Biochemist: The target is a bacterial histidine kinase, possibly just one domain of it.

Target sequence: MDSELAQQQLWQAKLEALAEFAAGAGHEINNPLAVIINRAQRLLEEESDPRRRRELAAIGAQAYRIRDMIGDTMLFGRPPEPVPEACDLAATVSEVAEKLAEVFDATETTVELQMEDCPALYADPLQLKIVISSLLQNAAEATGEQGRVRVTATSVLEGTARFVRLCVIDNGPGLSDIDREHLFDPFYSGRQAGRGLGFGLSKCWRIVDGHRGRIDVSRTPSDETVCTVFWPTVDNGNDDK

Starting binder: MRRRFRDRRLEFLKALFDIFKKLFKRYDESDGDSDDDIEAIINLLEFLVFFVFKSIAERWRQLR

Backbone model:
Amino acid sequence: MDSELAQQQLWQAKLEALAEFAAGAGHEINNPLAVIINRAQRLLEEESDPRRRRELAAIGAQAYRIRDMIGDTMLFGRPPEPVPEACDLAATVSEVAEKLAEVFDATETTVELQMEDCPALYADPLQLKIVISSLLQNAAEATGEQGRVRVTATSVLEGTARFVRLCVIDNGPGLSDIDREHLFDPFYSGRQAGRGLGFGLSKCWRIVDGHRGRIDVSRTPSDETVCTVFWPTVDNGNDDK
Amino acid sequence: MRRRFRDRRLEFLKALFDIFKKLFKRYDESDGDSDDDIEAIINLLEFLVFFVFKSIAERWRQLR
């Protein structure tokens, strides 16, 4: 009990330290960073020299990367209180997959959506999109070239509560025991750490937890990796919880 | 506000970003005709990305 309490207190202190840094950094640079991003984009729109266009695009990309690291750190350390509403999971998955088409094309990744009729999710729409985007990007990065990603959703009961069981399945390499120990560690530099600080699954875990859901990673008998999210459905309105 | 924690990494980040703002403003005012300025801007941004990453990672590690 004392050891478990000490670990929980250390964990909360780490989350708060990250959130405090992200808030401080955001306070100092977010507004002027946004101004510089917008100005670089306007300069790019007027630039015809291919070398200069690449340089301006690089400035924009790196500035976005700074913004995203700060934002992801805040999502992990102190996720905002969700504002849930009824969300259509299939429509949201389709929208996010379309926005990621260039990512999938670059790796020749096929994405198959096998979405059954499910009850609406009780979810903050922006936070739901973040989770779906992160899961799809994680799967695409895991498969590398010519991968296969499959998304399924079914309605399930866990005890007395009804969830949607959302699965993102990829045919990439399975997880080692070490990868599983560090699954939600944002500073673990496994295959999930690619584009930023490795907050991909870590922020998903925080968001899903804030929605009273659960996220896990497992393997199928055919050696596929499955990211499974249990997300609460819209309950009977009379329960209003 | 009770006590404002003074984080040397945040102060250094602000200083680096002020340099970036000045370089980018000079580049913008020159109508983009200084190749040395654009290279300096790109290099400084790459360092800023690294510095933010390292600052976050060290915050996570300090409490262990």

Structural biologist: All the structures and binding effects we discuss are computed predictions, not measurements.

Biochemist: Should the binder mutant with Phe17Ile, Ile42Ala and Ile56Leu be considered a gain-of-binding variant?

Structural biologist: No, it is predicted to lose binding against the starting design, which remains the running best. The smaller Ile17 loses target Leu33 and Ile36, and Ala42 loses target Glu55. Leu56 trades target Leu197 for Ala22 and Met69. Thinner packing at binder positions 17 and 42 may be the cost.

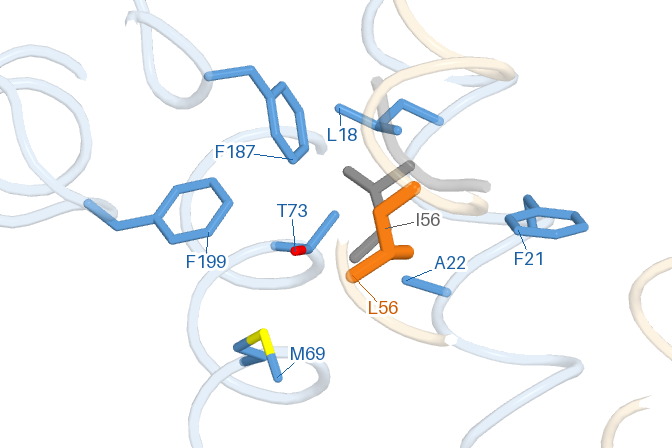
Ile56Leu near target Phe21, Ala22, Met69 and Phe187, with the old side chain gray, the new one orange and target residues blue. These views use one predicted model apiece and draw its polar contacts as dashes; the description keeps to bonds found in a majority of the models.

Biochemist: Can I order Arg9Gln, Tyr27Phe and Asp28Met without worrying about losing binding?

Structural biologist: No, predicted binding drops. Lacking the hydroxyl, Phe27 gives up a hydrogen bond to target Arg52 and rests against Leu43 and Leu56. Met28 replaces a salt bridge to target Arg39 with packing on Arg39 and Leu43, while binder position 9 stays peripheral. The missing hydroxyl may matter, but it isn't isolated.

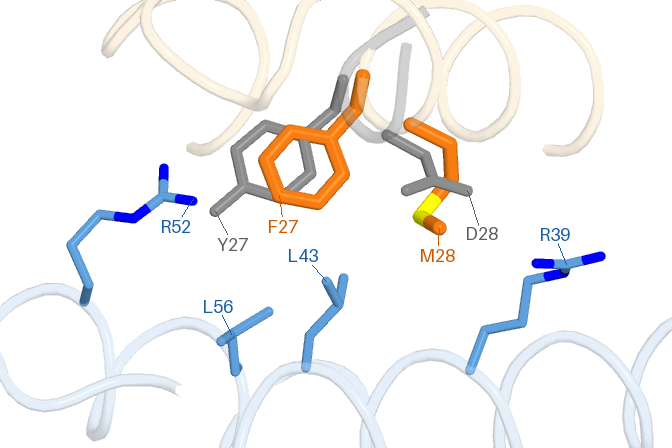
Tyr27Phe and Asp28Met beside target Arg39, Leu43, Arg52 and Leu56.

Biochemist: Does Leu10Arg with Asp28Met make this binder stickier?

Structural biologist: No, less sticky in the prediction. Leu10 lies against target Phe21, Gly24 and Ala25, whereas Arg10 only grazes target Glu28. Met28 meets target Leu43 but forfeits the Arg39 salt bridge. In this combination, the new contacts seem not to repay the old.

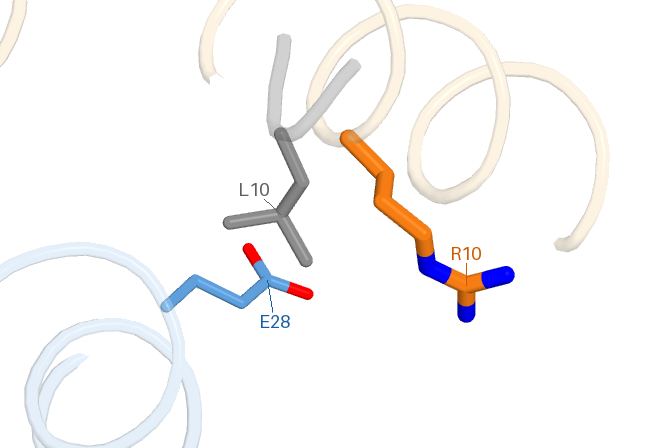
Leu10Arg near target Glu28, with the old binder laid onto the new pose.

Biochemist: Should I prioritize the mutant with Lys21Tyr, Phe24Lys and Asp35Gly?

Structural biologist: No, predicted binding falls sharply, and there is no reliable bound arrangement to inspect. Beforehand, Lys21 touches target Ile36, Asp35 pairs with target Arg51, and Phe24 covers target Ile36, Arg39, Ala40 and Leu43. I suspect lysine fits poorly on that largely nonpolar patch beside an arginine.

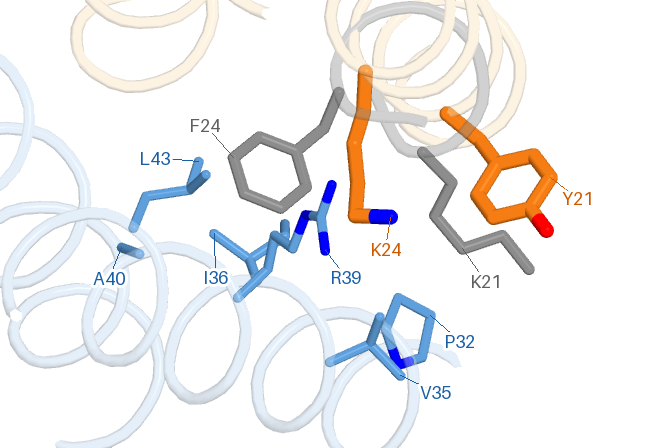
Phe24Lys and Lys21Tyr near target Ile36, Arg39 and Leu43.

Biochemist: Would I regret ordering Phe20Tyr, Gly32Asp and Trp60Lys, binding-wise?

Structural biologist: Probably; computed binding gets much worse, and the binder's placement becomes uncertain. In the running best, Phe20 touches target Ile36, and Gly32 makes a backbone hydrogen bond with target Arg52. Trp60 nestles among target Trp11, Lys14, Leu18, Phe76 and Phe187, where lysine plausibly cannot replace its broad ring.

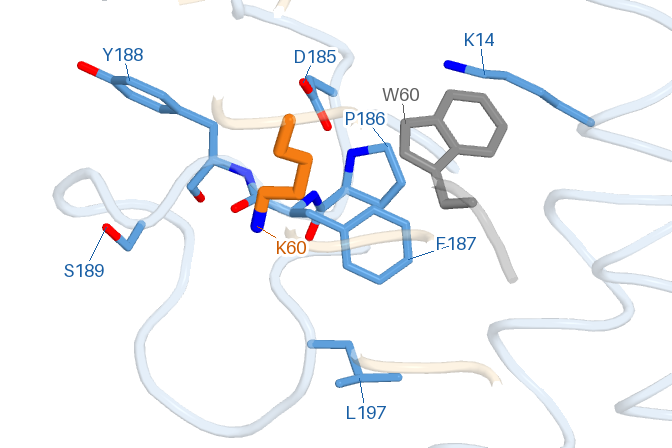
Trp60Lys laid onto the earlier pose, near target Lys14, Pro186 and Phe187.

Biochemist: Does Leu10Arg with Ile38Leu count as a gain-of-binding variant?

Structural biologist: Yes, it gains predicted binding and becomes the running best. Arg10 now forms a salt bridge with target Glu28. Leu38, in the binder's second helix, keeps target Glu55 and exchanges Ile59 for Arg52 and Leu56. Binder Tyr27 also gains a hydrogen bond to target Glu47. Leucine's shape may fit better here, though neither change is tested alone.

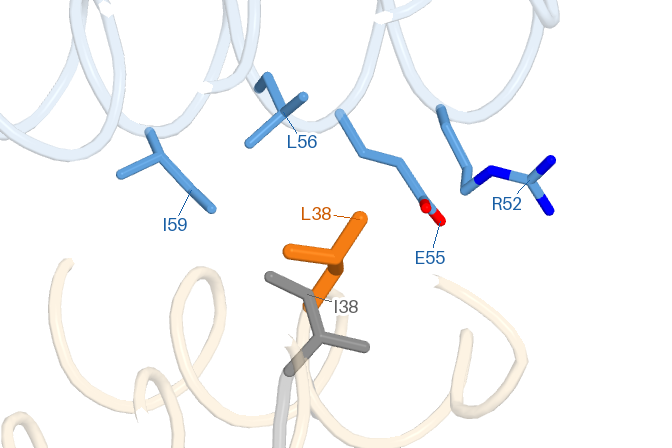
Ile38Leu among target Arg52, Glu55, Leu56 and Ile59.

Biochemist: Can I add Asp28Ala and Phe53Tyr without losing binding?

Structural biologist: Yes, binding is expected to hold about steady, so the running best stays. Ala28 drops the salt bridge to target Arg39, suggesting that it is dispensable. Either aromatic ring at binder position 53 sits against target Phe187.

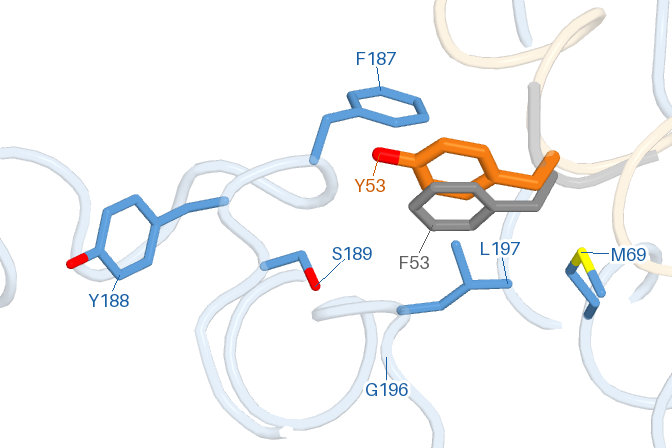
Phe53Tyr near target Met69, Phe187 and Leu197.

Biochemist: Do Leu38Val, Ser55Ala and Arg64Met make it stickier?

Structural biologist: No, it is modelled as less sticky. Val38 keeps target Glu55 but loses Arg52 and Leu56, and the hydrogen bonds from binder Tyr27 and Gly32 disappear. Ala55 still meets target Phe21, and Met64 removes a like charge near target Lys14. Valine may simply be too short.

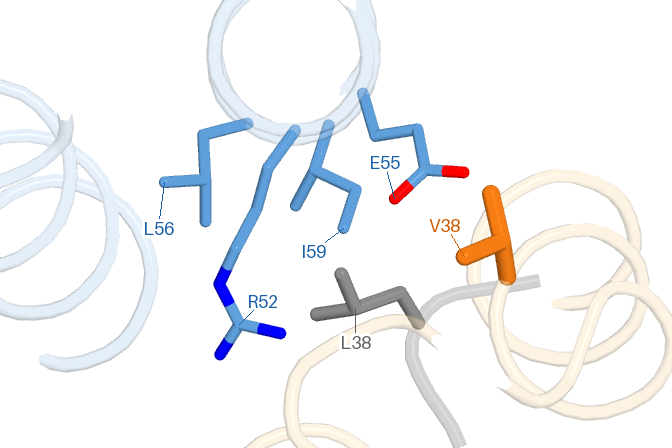
Leu38Val beside target Arg52, Glu55 and Leu56.

Biochemist: Should Phe24Lys, Leu48Ala and Arg59Val together be a priority?

Structural biologist: No, expected binding falls steeply, with no trustworthy pose. The original side chains all pack against the target: Phe24 on Ile36, Arg39 and Leu43, Leu48 on Ile66, and Arg59 on Phe21. Phe24Lys again accompanies a large loss, which strengthens my suspicion without proving it.

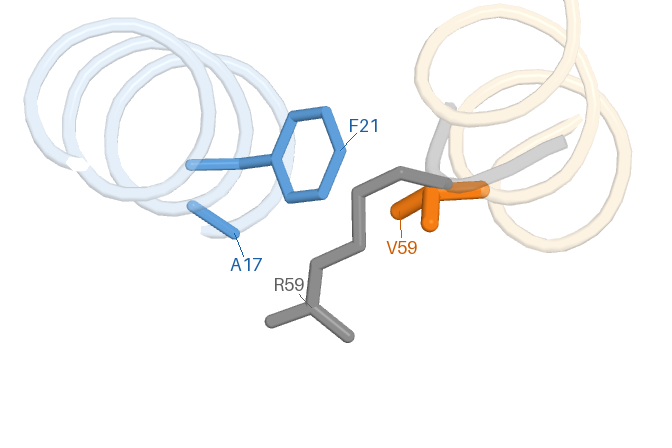
Arg59Val laid onto the earlier pose, near target Ala17 and Phe21.

Biochemist: Is the mutant with Arg9Lys, Asp28Asn and Leu38Met something I'd regret ordering?

Structural biologist: Probably; predicted binding gets worse. Lys9 makes no lasting contact, Asn28 loses the salt bridge to target Arg39, and Met38 trades target Arg52 for Ile59. Binder Tyr27 loses its bond to target Glu47. Since removing Asp28's charge seems tolerable, I suspect the rearrangement around Met38 more.

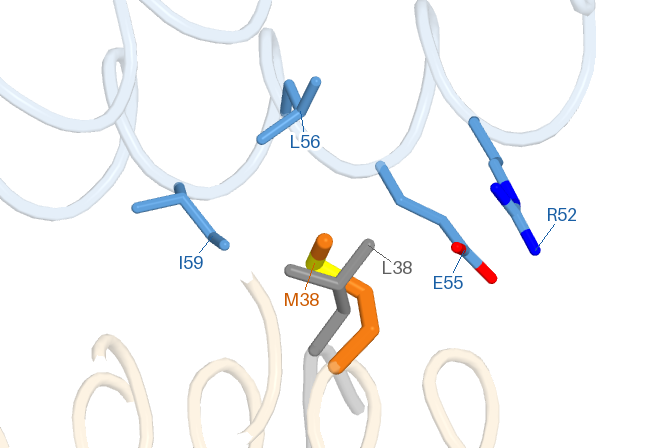
Leu38Met among target Arg52, Glu55, Leu56 and Ile59.

Biochemist: Do Arg9Gln, Ser34Thr and Asp35Gly give a gain-of-binding variant?

Structural biologist: Yes, it gains computed binding and is the new running best. Neither Gln9 nor Thr34 steadily touches the target. In the binder's loop, Gly35 gives up salt bridges to target Arg51 and Arg52 but removes a negative charge near target Glu55. That relief may help, as may binder Phe5 settling onto target Phe21, Ala25 and Glu28.

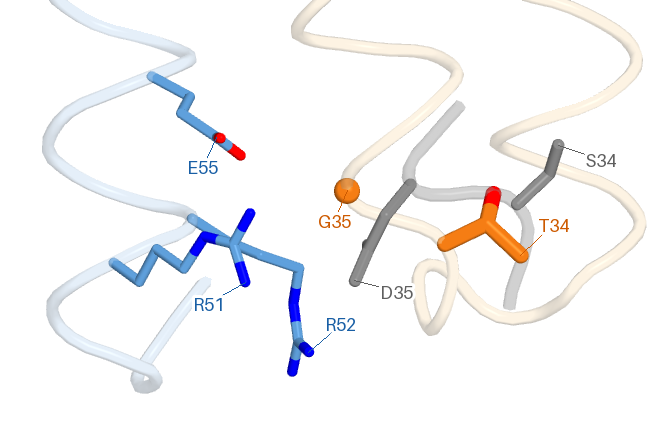
Asp35Gly and Ser34Thr near target Arg51, Arg52 and Glu55.

Biochemist: Can I order Asp7Ala, Asp33Pro and Ile56Leu without risking binding?

Structural biologist: Yes, predicted binding holds roughly steady, though these changes aren't kept. Ala7 stays off the target, Pro33 brushes target Arg52, and Leu56 adds target Ala22. Binder Arg10 loses its salt bridge to target Glu28, so gains and losses may cancel.

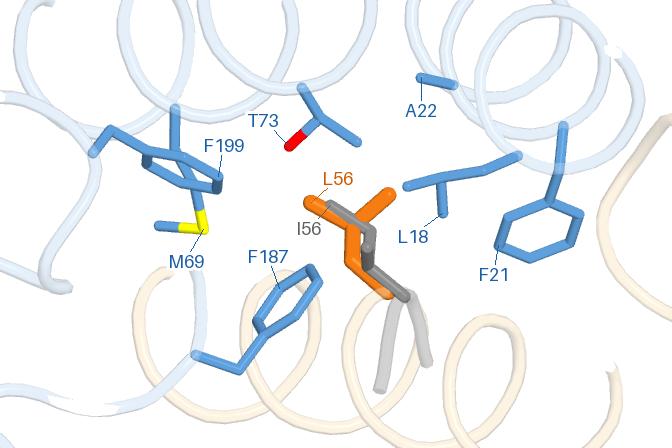
Ile56Leu near target Phe21, Ala22, Met69 and Thr73.

Biochemist: Is the binder stickier with Phe17Arg and Ala57Arg?

Structural biologist: No, far less sticky by prediction. Arg17 leaves target Pro32 and Ile36 for a salt bridge with Glu28, while Arg57 still contacts target Phe187. The new charge pair apparently cannot replace the aromatic packing, though a charge beside Phe187 could also hurt.

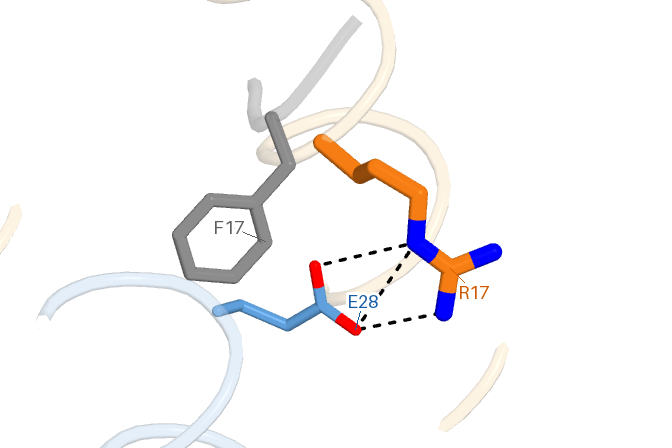
Phe17Arg near target Glu28, with the old binder laid onto the new pose.

Biochemist: Should I prioritize Met1Gln, Asp33Met and Glu39Asp when choosing what to make?

Structural biologist: No, modelled binding falls a long way. Gln1 remains off the interface, Met33 gains a backbone hydrogen bond with target Arg52, and Asp39 keeps a like charge near target Glu55. Binder Tyr27 loses its bond to target Glu47, and binder Leu38 loses target Leu56 and Ile59. The changed residues' own contacts don't explain so large a drop.

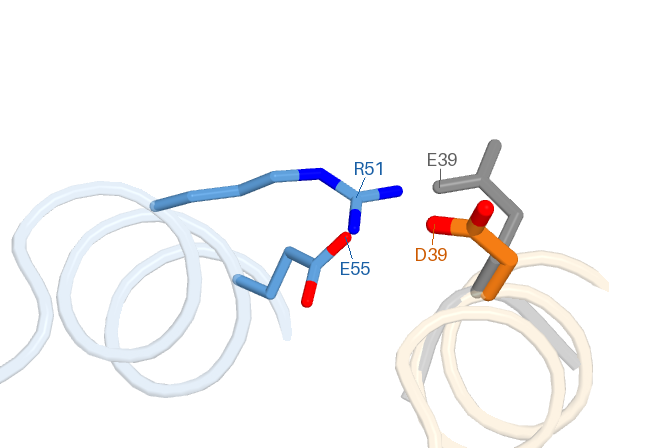
Glu39Asp near target Arg51 and Glu55.

Biochemist: Would I regret ordering Asp28Met, Ile56Leu and Arg64Asn?

Structural biologist: No, this mutant improves predicted binding and becomes the running best. Met28 packs against target Leu43, which Asp28 only skims. Leu56 adds target Ala22, binder Val52 gains target Ile70, and position 64 stays marginal. Fuller nonpolar packing may explain it, but Met28 and Leu56 also appear in losing mutants, so context seems to matter.

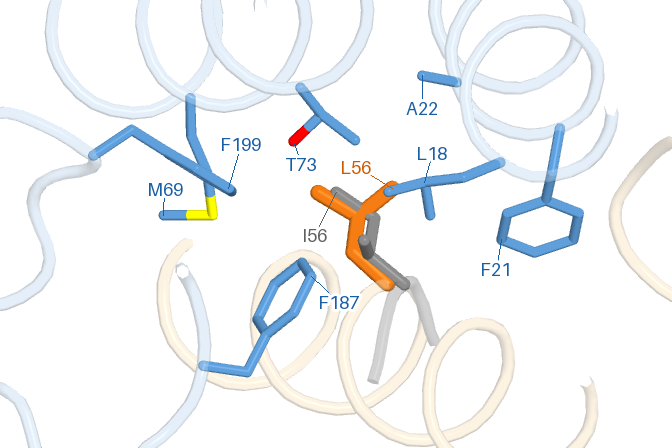
Ile56Leu among target Phe21, Ala22, Met69, Thr73 and Phe187.

Biochemist: Should the mutant with Glu39His, Glu46Gln and Trp60Leu be considered a gain-of-binding variant?

Structural biologist: No, it loses predicted binding heavily and cannot be placed with confidence. In the running best, Glu39 lies near target Glu55, Glu46 hydrogen-bonds to target Gln62, and Trp60 fills its largely hydrophobic pocket. Leucine may be too small for that pocket, although the other changes could contribute.

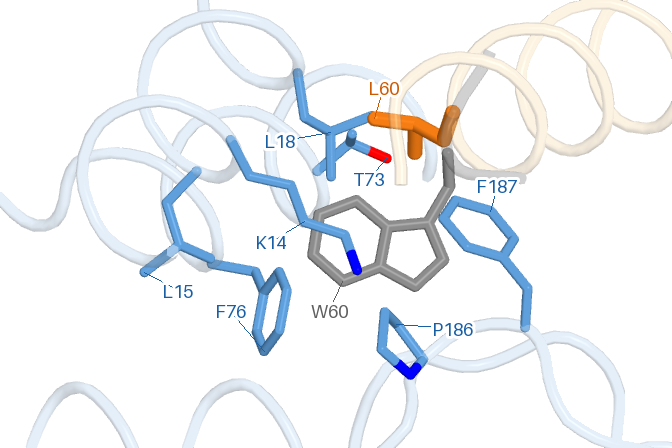
Trp60Leu laid onto the earlier pose, near target Leu15, Leu18, Phe76 and Phe187.

Biochemist: Which design is best overall?

Structural biologist: The one carrying Arg9Gln, Leu10Arg, Asp28Met, Ser34Thr, Asp35Gly, Ile38Leu, Ile56Leu and Arg64Asn. It is predicted to bind far better than the start, with a confidently modelled interface.

Final binder: MRRRFRDRQREFLKALFDIFKKLFKRYMESDGDTGDDLEAIINLLEFLVFFVFKSLAERWRQLN

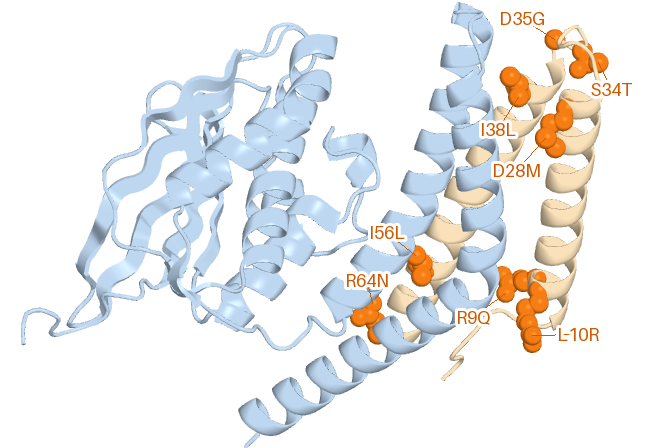
The final complex, with the target pale blue, the binder pale orange and side chains that differ from the start as orange spheres.

Biochemist: What does this target want from a binder?

Structural biologist: The predictions favor a long hydrophobic face across both binder helices. On the first, aromatic Phe17 and Phe24 cover the target from Ile29 to Leu43. On the second, leucine at 38 fits beside target Arg52 and Leu56, leucine or isoleucine at 56 meets target Phe21 and Met69, and bulky Trp60 sits among target Leu18, Phe76 and Phe187.

Around that core, they favor Tyr27 bonding to target Glu47 and, in the combinations kept, Arg10 pairing with target Glu28, Met28 against target Leu43 and glycine at loop position 35. The salt bridges from binder Asp28 and Asp35 look expendable. Although the changes always come in groups, the predictions argue against positive charges at binder positions 17 and 24, valine or methionine at 38, and lysine or leucine in place of Trp60.